# Nanobody design against a bacterial N-acetyltransferase

Target sequence: MRMRKPPPLTSDSMSNPSSGHPVVLNEDKRRFEANVDGSLAVAEFIKTKDKLILTHTEVPPALSGKGIASLLAKTALQYARSSGLRVMPLCPFMAGYMARHPEWESLLVPGINVA

Starting nanobody: EVQLVESGGGLVQPGGSLTLSCAASGSISSILINAWYRQAPGKKRELVAGIDSDGGTIYMDSVKGRFTISRDNAKNSVYLQMNSLRAEDTAVYYCTAIPLGRSPYRYPEYWGQGTLVTVSS

Predicted starting complex, target first:
Amino acid sequence: MRMRKPPPLTSDSMSNPSSGHPVVLNEDKRRFEANVDGSLAVAEFIKTKDKLILTHTEVPPALSGKGIASLLAKTALQYARSSGLRVMPLCPFMAGYMARHPEWESLLVPGINVA
Amino acid sequence: EVQLVESGGGLVQPGGSLTLSCAASGSISSILINAWYRQAPGKKRELVAGIDSDGGTIYMDSVKGRFTISRDNAKNSVYLQMNSLRAEDTAVYYCTAIPLGRSPYRYPEYWGQGTLVTVSS
């Protein structure tokens, strides 16, 4: 039996105000962060020279239903595109996000399946 | 399905070296990413080093130049060479693996039980 790291908290909301919930890249902690009213949602990654590997997404229950996980995903994918990185969406939320948003398909590392 | 077993931890003096090993067994498919994480008492887990299927590597800044991650695909093993060890490197070190998934968009992450590294000053 294998003990897994706790699963990421995921939620999906369509809210994306331009000035209210900025996503910050935290290079030291290898994650994108959204701090909303003192609660922190994160998308963790491992970045190599040519890949952004999205390993964990966590949105606290207090932030559920506010679109924060989608905002993290969009920000991470925009960062990968502008940085010339291919993406491995290896957590369920990120894989699902890319499956629902085929405009990002060209960023997938070859051999990675989201659908 | 996949089991990861770490070894090589122990007590070492500052400036010393250790090699951590992580052997994978079980129903092993292609490994997309291997990583080493560490957790010191009272601190949050942090990524130390990672290696992807193409051999691309990443290191946290405080270990760059001192630690080297490598992988032997024939042995399904991953290694962390740790040189110039310091007291702040004291932690439990965990290896991880994310294999190529068998189901749509599900990529399970496997963790070892950890190996303790103590650097005594």
């Amino acid at each position: 039996m294998r003990m897994r790291k706790p699963p990421p908290l995921t939620s999906d909301s369509m809210s994306n105000p331009s000035s209210g919930h900025p996503v910050v890249l935290n290079e030291d902690k290898r994650r994108f962060e959204a701090n909303v009213d003192g609660s922190l949602a994160v998308a963790e990654f491992i970045k190599t020279k040519d890949k952004l590997i999205l390993t964990h997404t966590e949105v606290p229950p207090a932030l559920s239903g506010k679109g924060i996980a989608s905002l993290l995903a969009k920000t991470a994918l925009q960062y990968a595109r502008s940085s010339g990185l291919r993406v491995m969406p290896l957590c369920p939320f990120m894989a699902g996000y890319m499956a629902r948003h085929p405009e990002w398909e060209s960023l997938l590392v070859p051999g990675i399946n989201v659908a | 399905e996949v089991q990861l077993v770490e070894s090589g931890g122990g007590l070492v003096q500052p400036g010393g070296s250790l090699t951590l090993s992580c052997a994978a067994s079980g129903s092993i498919s292609s490994i997309l990413i291997n990583a080493w994480y560490r957790q010191a008492p009272g601190k949050k887990r942090e990524l130390v080093a990672g290696i992807d299927s193409d051999g691309g590597t990443i290191y946290m800044d405080s270990v760059k130049g001192r630690f080297t991650i490598s992988r032997d695909n024939a042995k399904n093993s991953v290694y962390l060479q740790m040189n110039s060890l310091r007291a702040e490197d004291t932690a439990v070190y965990y290896c991880t693996a994310i294999p190529l998934g068998r189901s749509p968009y599900r990529y399970p992450e496997y963790w070892g039980q950890g190996t303790l590294v103590t650097v005594s000053s």

The target site combined hydrophobic residues (I46, L90, I112), a charged stretch from K47 to K51, and the C-terminal tail around N113. Numbering runs sequentially along each chain, without an antibody scheme.

All structures and binding outcomes were computed predictions, not measurements. Each step modified the reference, meaning the best design so far.

## Step 1: Y105G

Y105 in the binder's CDR3 rested against target A95 and V114. With glycine there, predicted binding improved greatly over the starting design, and the variant became the reference.

G105 formed a backbone-to-backbone hydrogen bond with target N113, which binder P104 now touched too. Glycine's small size and flexibility probably let the loop approach the tail.

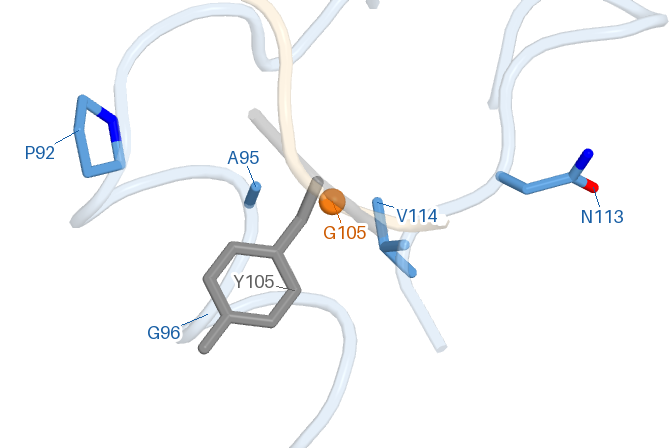
Y105G with target P92, A95, G96, N113 and V114; close-ups show old side chains gray, new ones orange and target residues blue. Dashes in these pictures mark polar contacts in a single prediction; the text counts only contacts that most of the models share.

## Step 2: I33V, Y107L and P108R

I33 in CDR1 touched target I46 and I53. In CDR3, Y107 lay against target L90 and I112 and hydrogen-bonded to the N113 backbone, while P108 had no lasting partner. Predicted binding, given these changes, dropped sharply.

No reliable complex emerged, so contacts could not explain the loss.

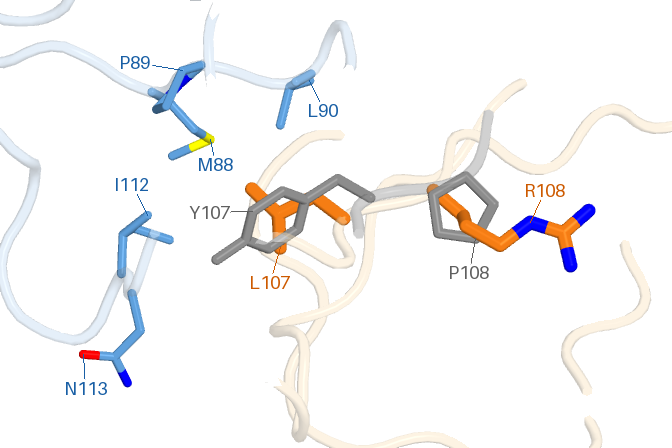
Y107L and P108R with target M88, P89, L90, I112 and N113.

## Step 3: G56N and R106F

G56 in CDR2 grazed target T48, and R106 in CDR3 made no consistent contact. Introducing the pair gave a large decline in modelled binding.

The nanobody docked differently, with F106 against target K47, T48 and K49, and N56 brushing target T55, L90 and P92. The new aromatic ring may have favored a poorer arrangement.

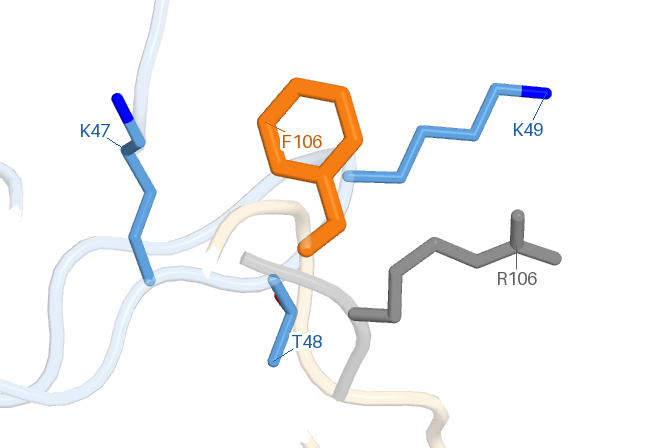
R106F with target K47, T48 and K49, the reference overlaid on the variant's pose.

## Step 4: Y59Q and E109T

Y59 in CDR2 made a backbone hydrogen bond to target R30, and E109 in CDR3 touched and hydrogen-bonded to target H56. With both replaced, predicted binding deteriorated badly versus the reference.

Q59 only skimmed target R30, and T109 had no stable partner. New contacts from binder I33 to target M88 and binder D61 to target R30 apparently could not offset the two lost hydrogen bonds.

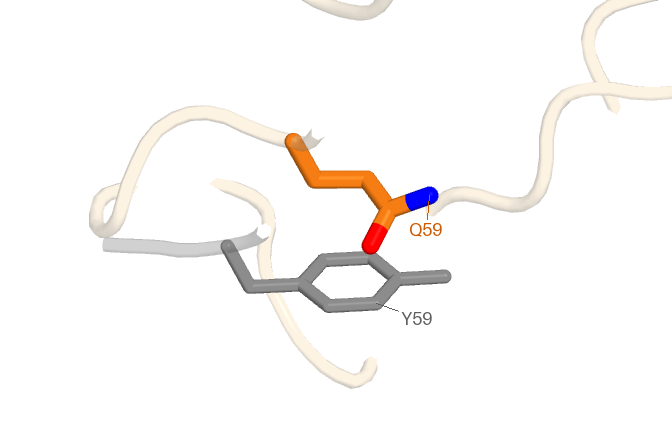
Y59Q, with no target residue near enough to draw.

## Step 5: G56N, I58V and R106F

In CDR2, G56 grazed target T48 and I58 leaned on target I46; binder R106 had no regular partner. Predicted binding, given all three changes, rose sharply, making this the reference.

N56 met target K49, V58 met target K47 and T48, and F106 stayed unengaged. Binder D52 and P104 gained packing against target K51 and V114, respectively. Only I58V distinguished this from step 3, so valine mattered in this combination, perhaps by letting CDR2 settle closer.

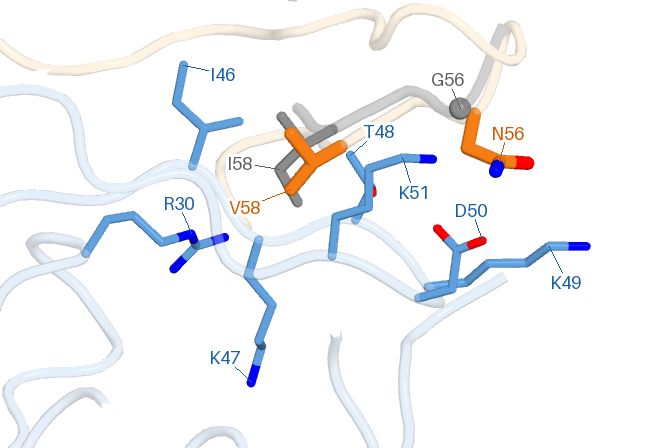
I58V and G56N with target R30 and I46 through K51.

## Step 6: Y107L and E109Q

Binder Y107 contacted target L90, I112 and the N113 backbone, while binder E109 hydrogen-bonded to target H56. Introducing leucine and glutamine brought a steep decline in predicted binding.

The variant could not be placed with confidence. Leucine lacks tyrosine's hydroxyl, a possible cause, but the two changes were not separated here.

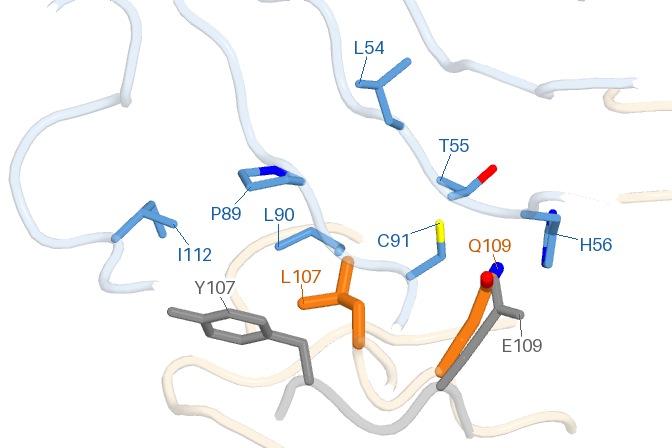
Y107L and E109Q overlaid on the reference pose, near target H56, L90 and I112.

## Step 7: A35R

A35 in CDR1 lightly touched target I46. With arginine there, modelled binding deteriorated greatly versus the reference.

R35 pressed against target I46 and T55, and CDR2 gained packing, but binder E109 lost its hold on target H56. The long, charged side chain probably crowded this part of the interface.

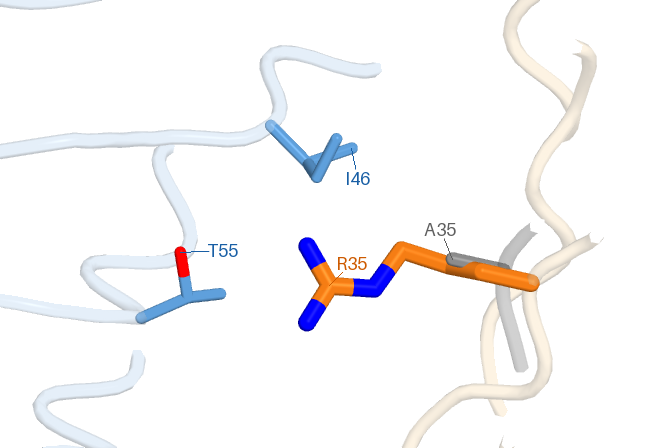
A35R with target I46 and T55.

## Step 8: I33V and P108R

Binder I33 sat against target I46 and I53, while binder P108 had no persistent contact. Predicted binding, given this pair, rose, and the variant became the reference.

V33 kept only target I53, R108 found no partner, and binder Y107 lost target I112, so the contacts did not explain the gain. The contrast with step 2 cast suspicion on Y107L, although the reference had changed in between.

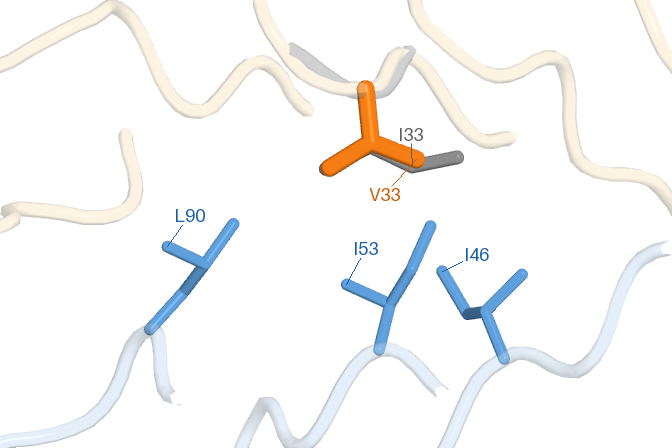
I33V with target I46, I53 and L90.

## Step 9: D52E, V58Y and Y107H

D52 in CDR2 hydrogen-bonded to target T48 and formed a salt bridge with K51, despite the target's nearby D50. Binder V58 touched target K47, and binder Y107 held target L90 and N113. Introducing the three changes produced a large decline in expected binding.

No dependable pose was found. Larger side chains may have overfilled the CDR2 contact, but no single change could be blamed.

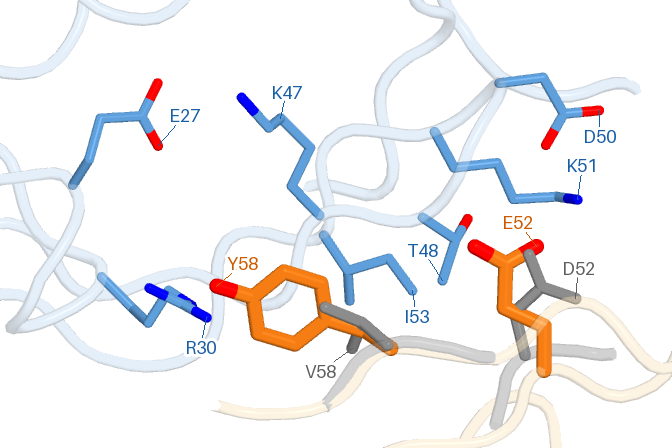
D52E and V58Y overlaid on the reference pose, near target R30, K47, T48 and K51.

## Step 10: Y107L

Binder Y107 rested on target L90 and hydrogen-bonded to the N113 backbone. With this change alone, predicted binding deteriorated severely versus the reference.

L107 touched target L90 and I112 but made no hydrogen bond. Binder L32 lost target L90, while binder V33 and E109 gained packing. Hydrophobic contact alone apparently could not replace a ring bearing a hydrogen-bonding group.

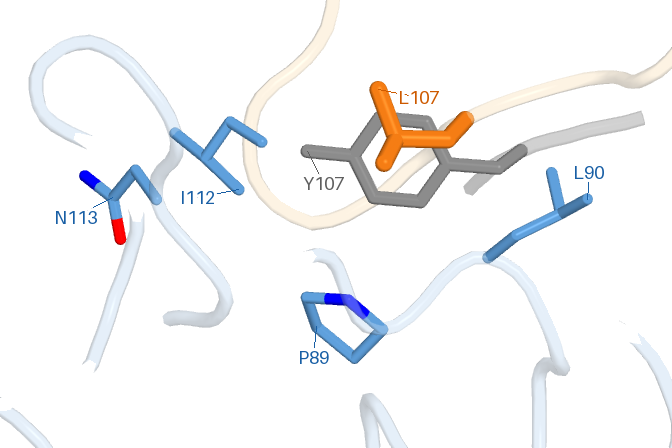
Y107L with target P89, L90, I112 and N113.

## Step 11: P104T

P104 in CDR3 lay against target N113 and A115. Predicted binding, given threonine, stayed about level, and the reference was kept.

T104 retained only target N113, suggesting that neither the proline ring nor its contact with target A115 was essential.

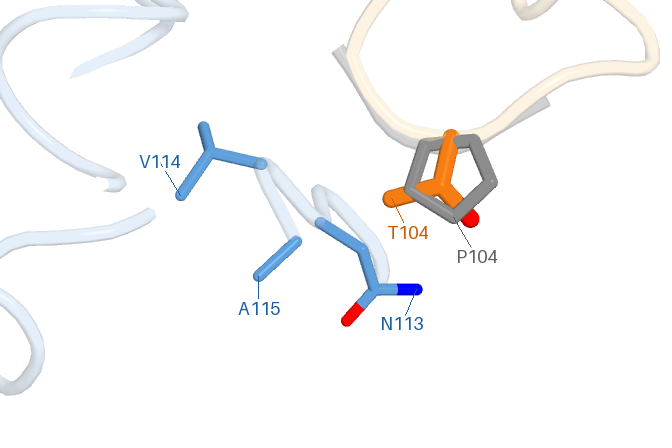
P104T with target N113, V114 and A115.

## Step 12: V33W, P104R and E109H

On the binder, V33 touched target I53, P104 touched target N113 and A115, and E109 hydrogen-bonded to target H56. Introducing these changes led to a steep decline in modelled binding.

W33 reached target I46 and I53, R104 disengaged, and H109 bonded to the target's L90 backbone. Despite new hydrogen bonds elsewhere, binder L32 lost target L90, and framework R45 lost its salt bridge to target E44. Added bulk may have displaced these contacts.

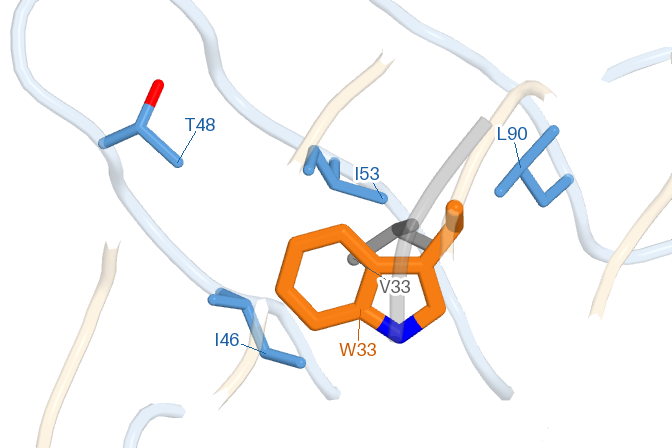
V33W with target I46, T48, I53 and L90.

## Step 13: G50R, P104V and Y107V

G50 in CDR2 just reached target I46. Binder P104 contacted target N113 and A115, and binder Y107 held target L90 and N113. With all three replaced, predicted binding deteriorated greatly versus the reference.

The complex was too uncertain to interpret, though losing tyrosine at 107 plausibly contributed, as in step 10.

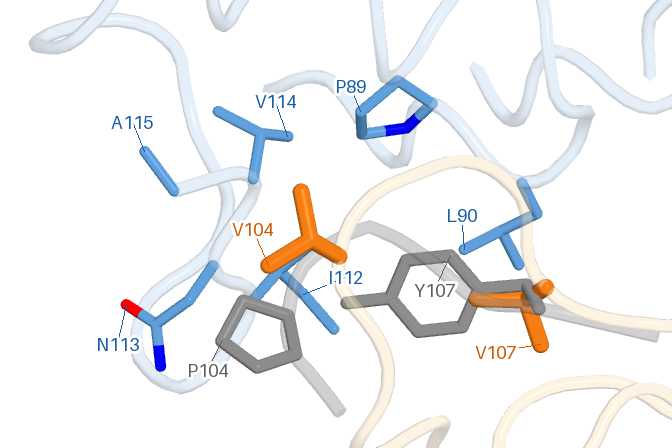
Y107V and P104V overlaid on the reference pose, near target L90 and I112 through A115.

## Step 14: G50Q

Binder G50 made only glancing contact with target I46. Computed binding, given glutamine, dropped sharply.

Q50 hydrogen-bonded to the target's K47 backbone, but the nanobody shifted. Its L32 moved from target L90 and I112 to K51 and I53, and its V33 lost target I53. The original pose probably had little room for this side chain.

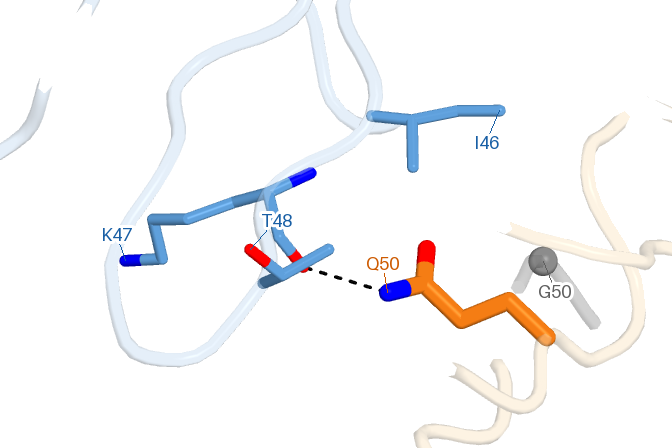
G50Q with target I46, K47 and T48.

## Step 15: L32W and D52Y

L32 in CDR1 nestled against target M88, L90 and I112, while binder D52 bonded to target T48 and K51. Introducing two aromatics gave a large decline in predicted binding.

In a different pose, Y52 occupied leucine's former patch and hydrogen-bonded to the target's P89 and L90 backbone, leaving W32 unengaged. The larger rings apparently did not fit the earlier arrangement.

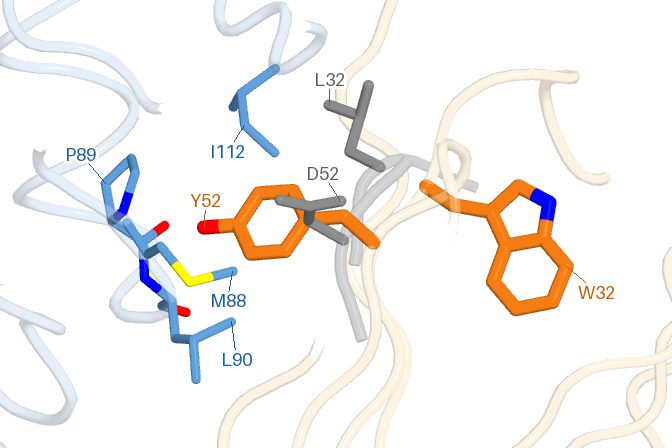
D52Y and L32W with target M88, P89, L90 and I112, the reference overlaid on the variant's pose.

## Step 16: N56G and Y107D

Binder N56 lay against target T48 and K49, and binder Y107 engaged target L90 and N113. With both changed, modelled binding deteriorated steeply versus the reference.

G56 merely brushed target T48, D107 had no stable contact, and the pose slid, costing binder L32, R45 and D52 some contacts. Aspartate probably suited the hydrophobic surface poorly, while glycine removed packing.

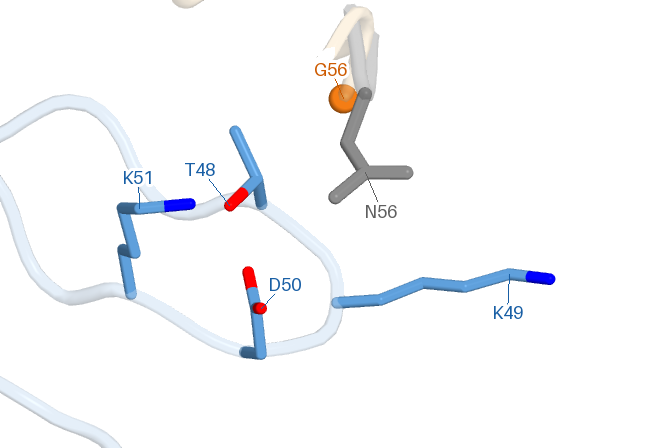
N56G with target T48, K49, D50 and K51.

## Step 17: D52E, L100Y and Y107D

Binder D52 bonded to target T48 and K51. In CDR3, L100 skimmed target G111 and I112, and Y107 held target L90 and N113. Expected binding, given these changes, dropped heavily.

No trustworthy pose emerged. As in step 9, D52E accompanied the loss of Y107, so its own effect remained unknown.

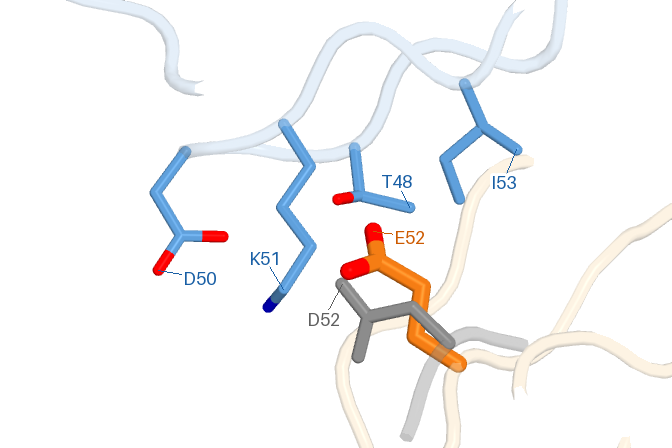
D52E overlaid on the reference pose, near target T48, D50, K51 and I53.

## Step 18: D52L, D54Q and Y107L

Binder D52 and D54 both formed salt bridges with target K51, close to the like-charged target D50. Binder Y107 contacted target L90 and N113. Introducing the three changes brought a decline in predicted binding.

The nanobody reoriented: L52 met target T55 and L90, Q54 was unengaged, and L107 touched target R30 and I46, pairing backbones with K47. Losing both salt bridges and the tyrosine probably outweighed any relief from repulsion.

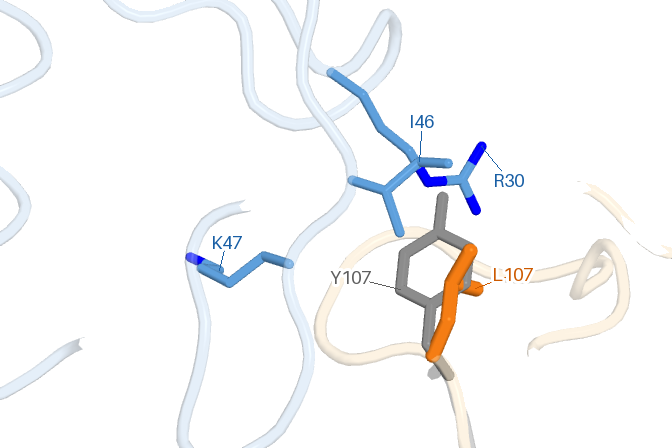
Y107L with target R30, I46 and K47, the reference overlaid on the variant's pose.

## Step 19: I98L and E109R

In CDR3, I98 touched target L90 and E109 hydrogen-bonded to target H56. With both replaced, predicted binding held roughly steady versus the reference, which was retained.

L98 preserved the packing, while R109 formed a salt bridge with target E44 and a hydrogen bond to T55. These new partners may have compensated for leaving target H56.

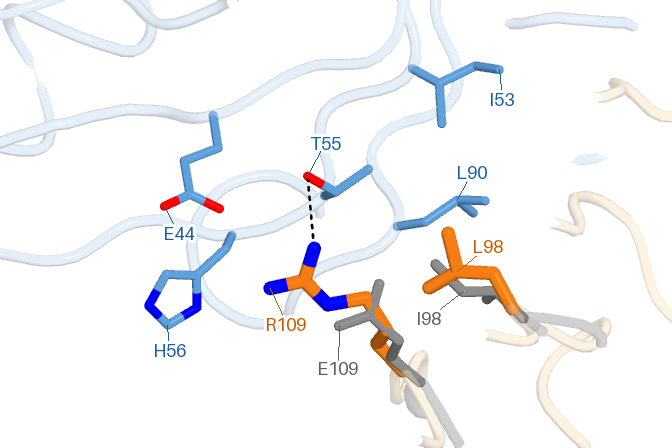
E109R and I98L with target E44, I53, T55, H56 and L90.

## The design with I33V, G56N, I58V, Y105G, R106F and P108R

The best design came from step 8 and included the changes from steps 1 and 5. Its interface was modelled with confidence, and its predicted binding was far better than at the start.

Final nanobody: EVQLVESGGGLVQPGGSLTLSCAASGSISSILVNAWYRQAPGKKRELVAGIDSDGNTVYMDSVKGRFTISRDNAKNSVYLQMNSLRAEDTAVYYCTAIPLGRSPGFYREYWGQGTLVTVSS

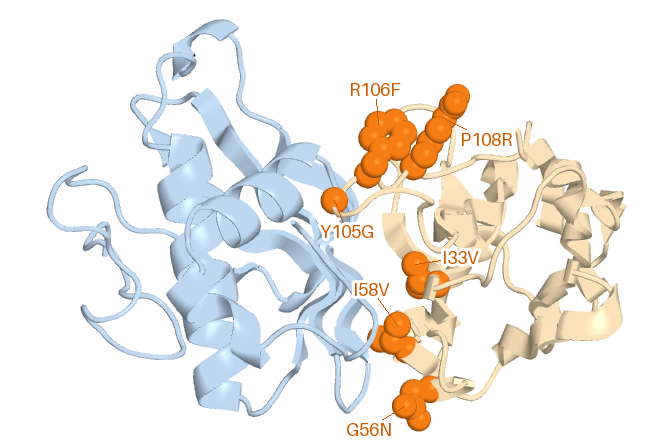
The final complex, with the target pale blue, the binder pale orange and side chains differing from the start as orange spheres.

## What the predictions favored

The predictions favored medium-sized aliphatic residues at binder positions 32, 33 and 98, covering target I53, M88, L90 and I112. They also favored two hydrogen bonds to the target's N113 backbone, from binder G105 and Y107, with the tyrosine also covering target L90.

In CDR2, the preferred arrangement had acidic D52 and D54 beside target K51, and N56 with a compact V58 along target K47 to K49. Framework R45 paired with target E44. Binder position 109 appeared to need a polar side chain reaching target H56, or E44 and T55, while position 104 tolerated threonine.

The predictions argued against long side chains at binder positions 35 and 50, paired aromatics at 32 and 52, and replacing Y107, since every variant lacking it fared worse. New contacts did not pay off when they moved the nanobody out of its pose.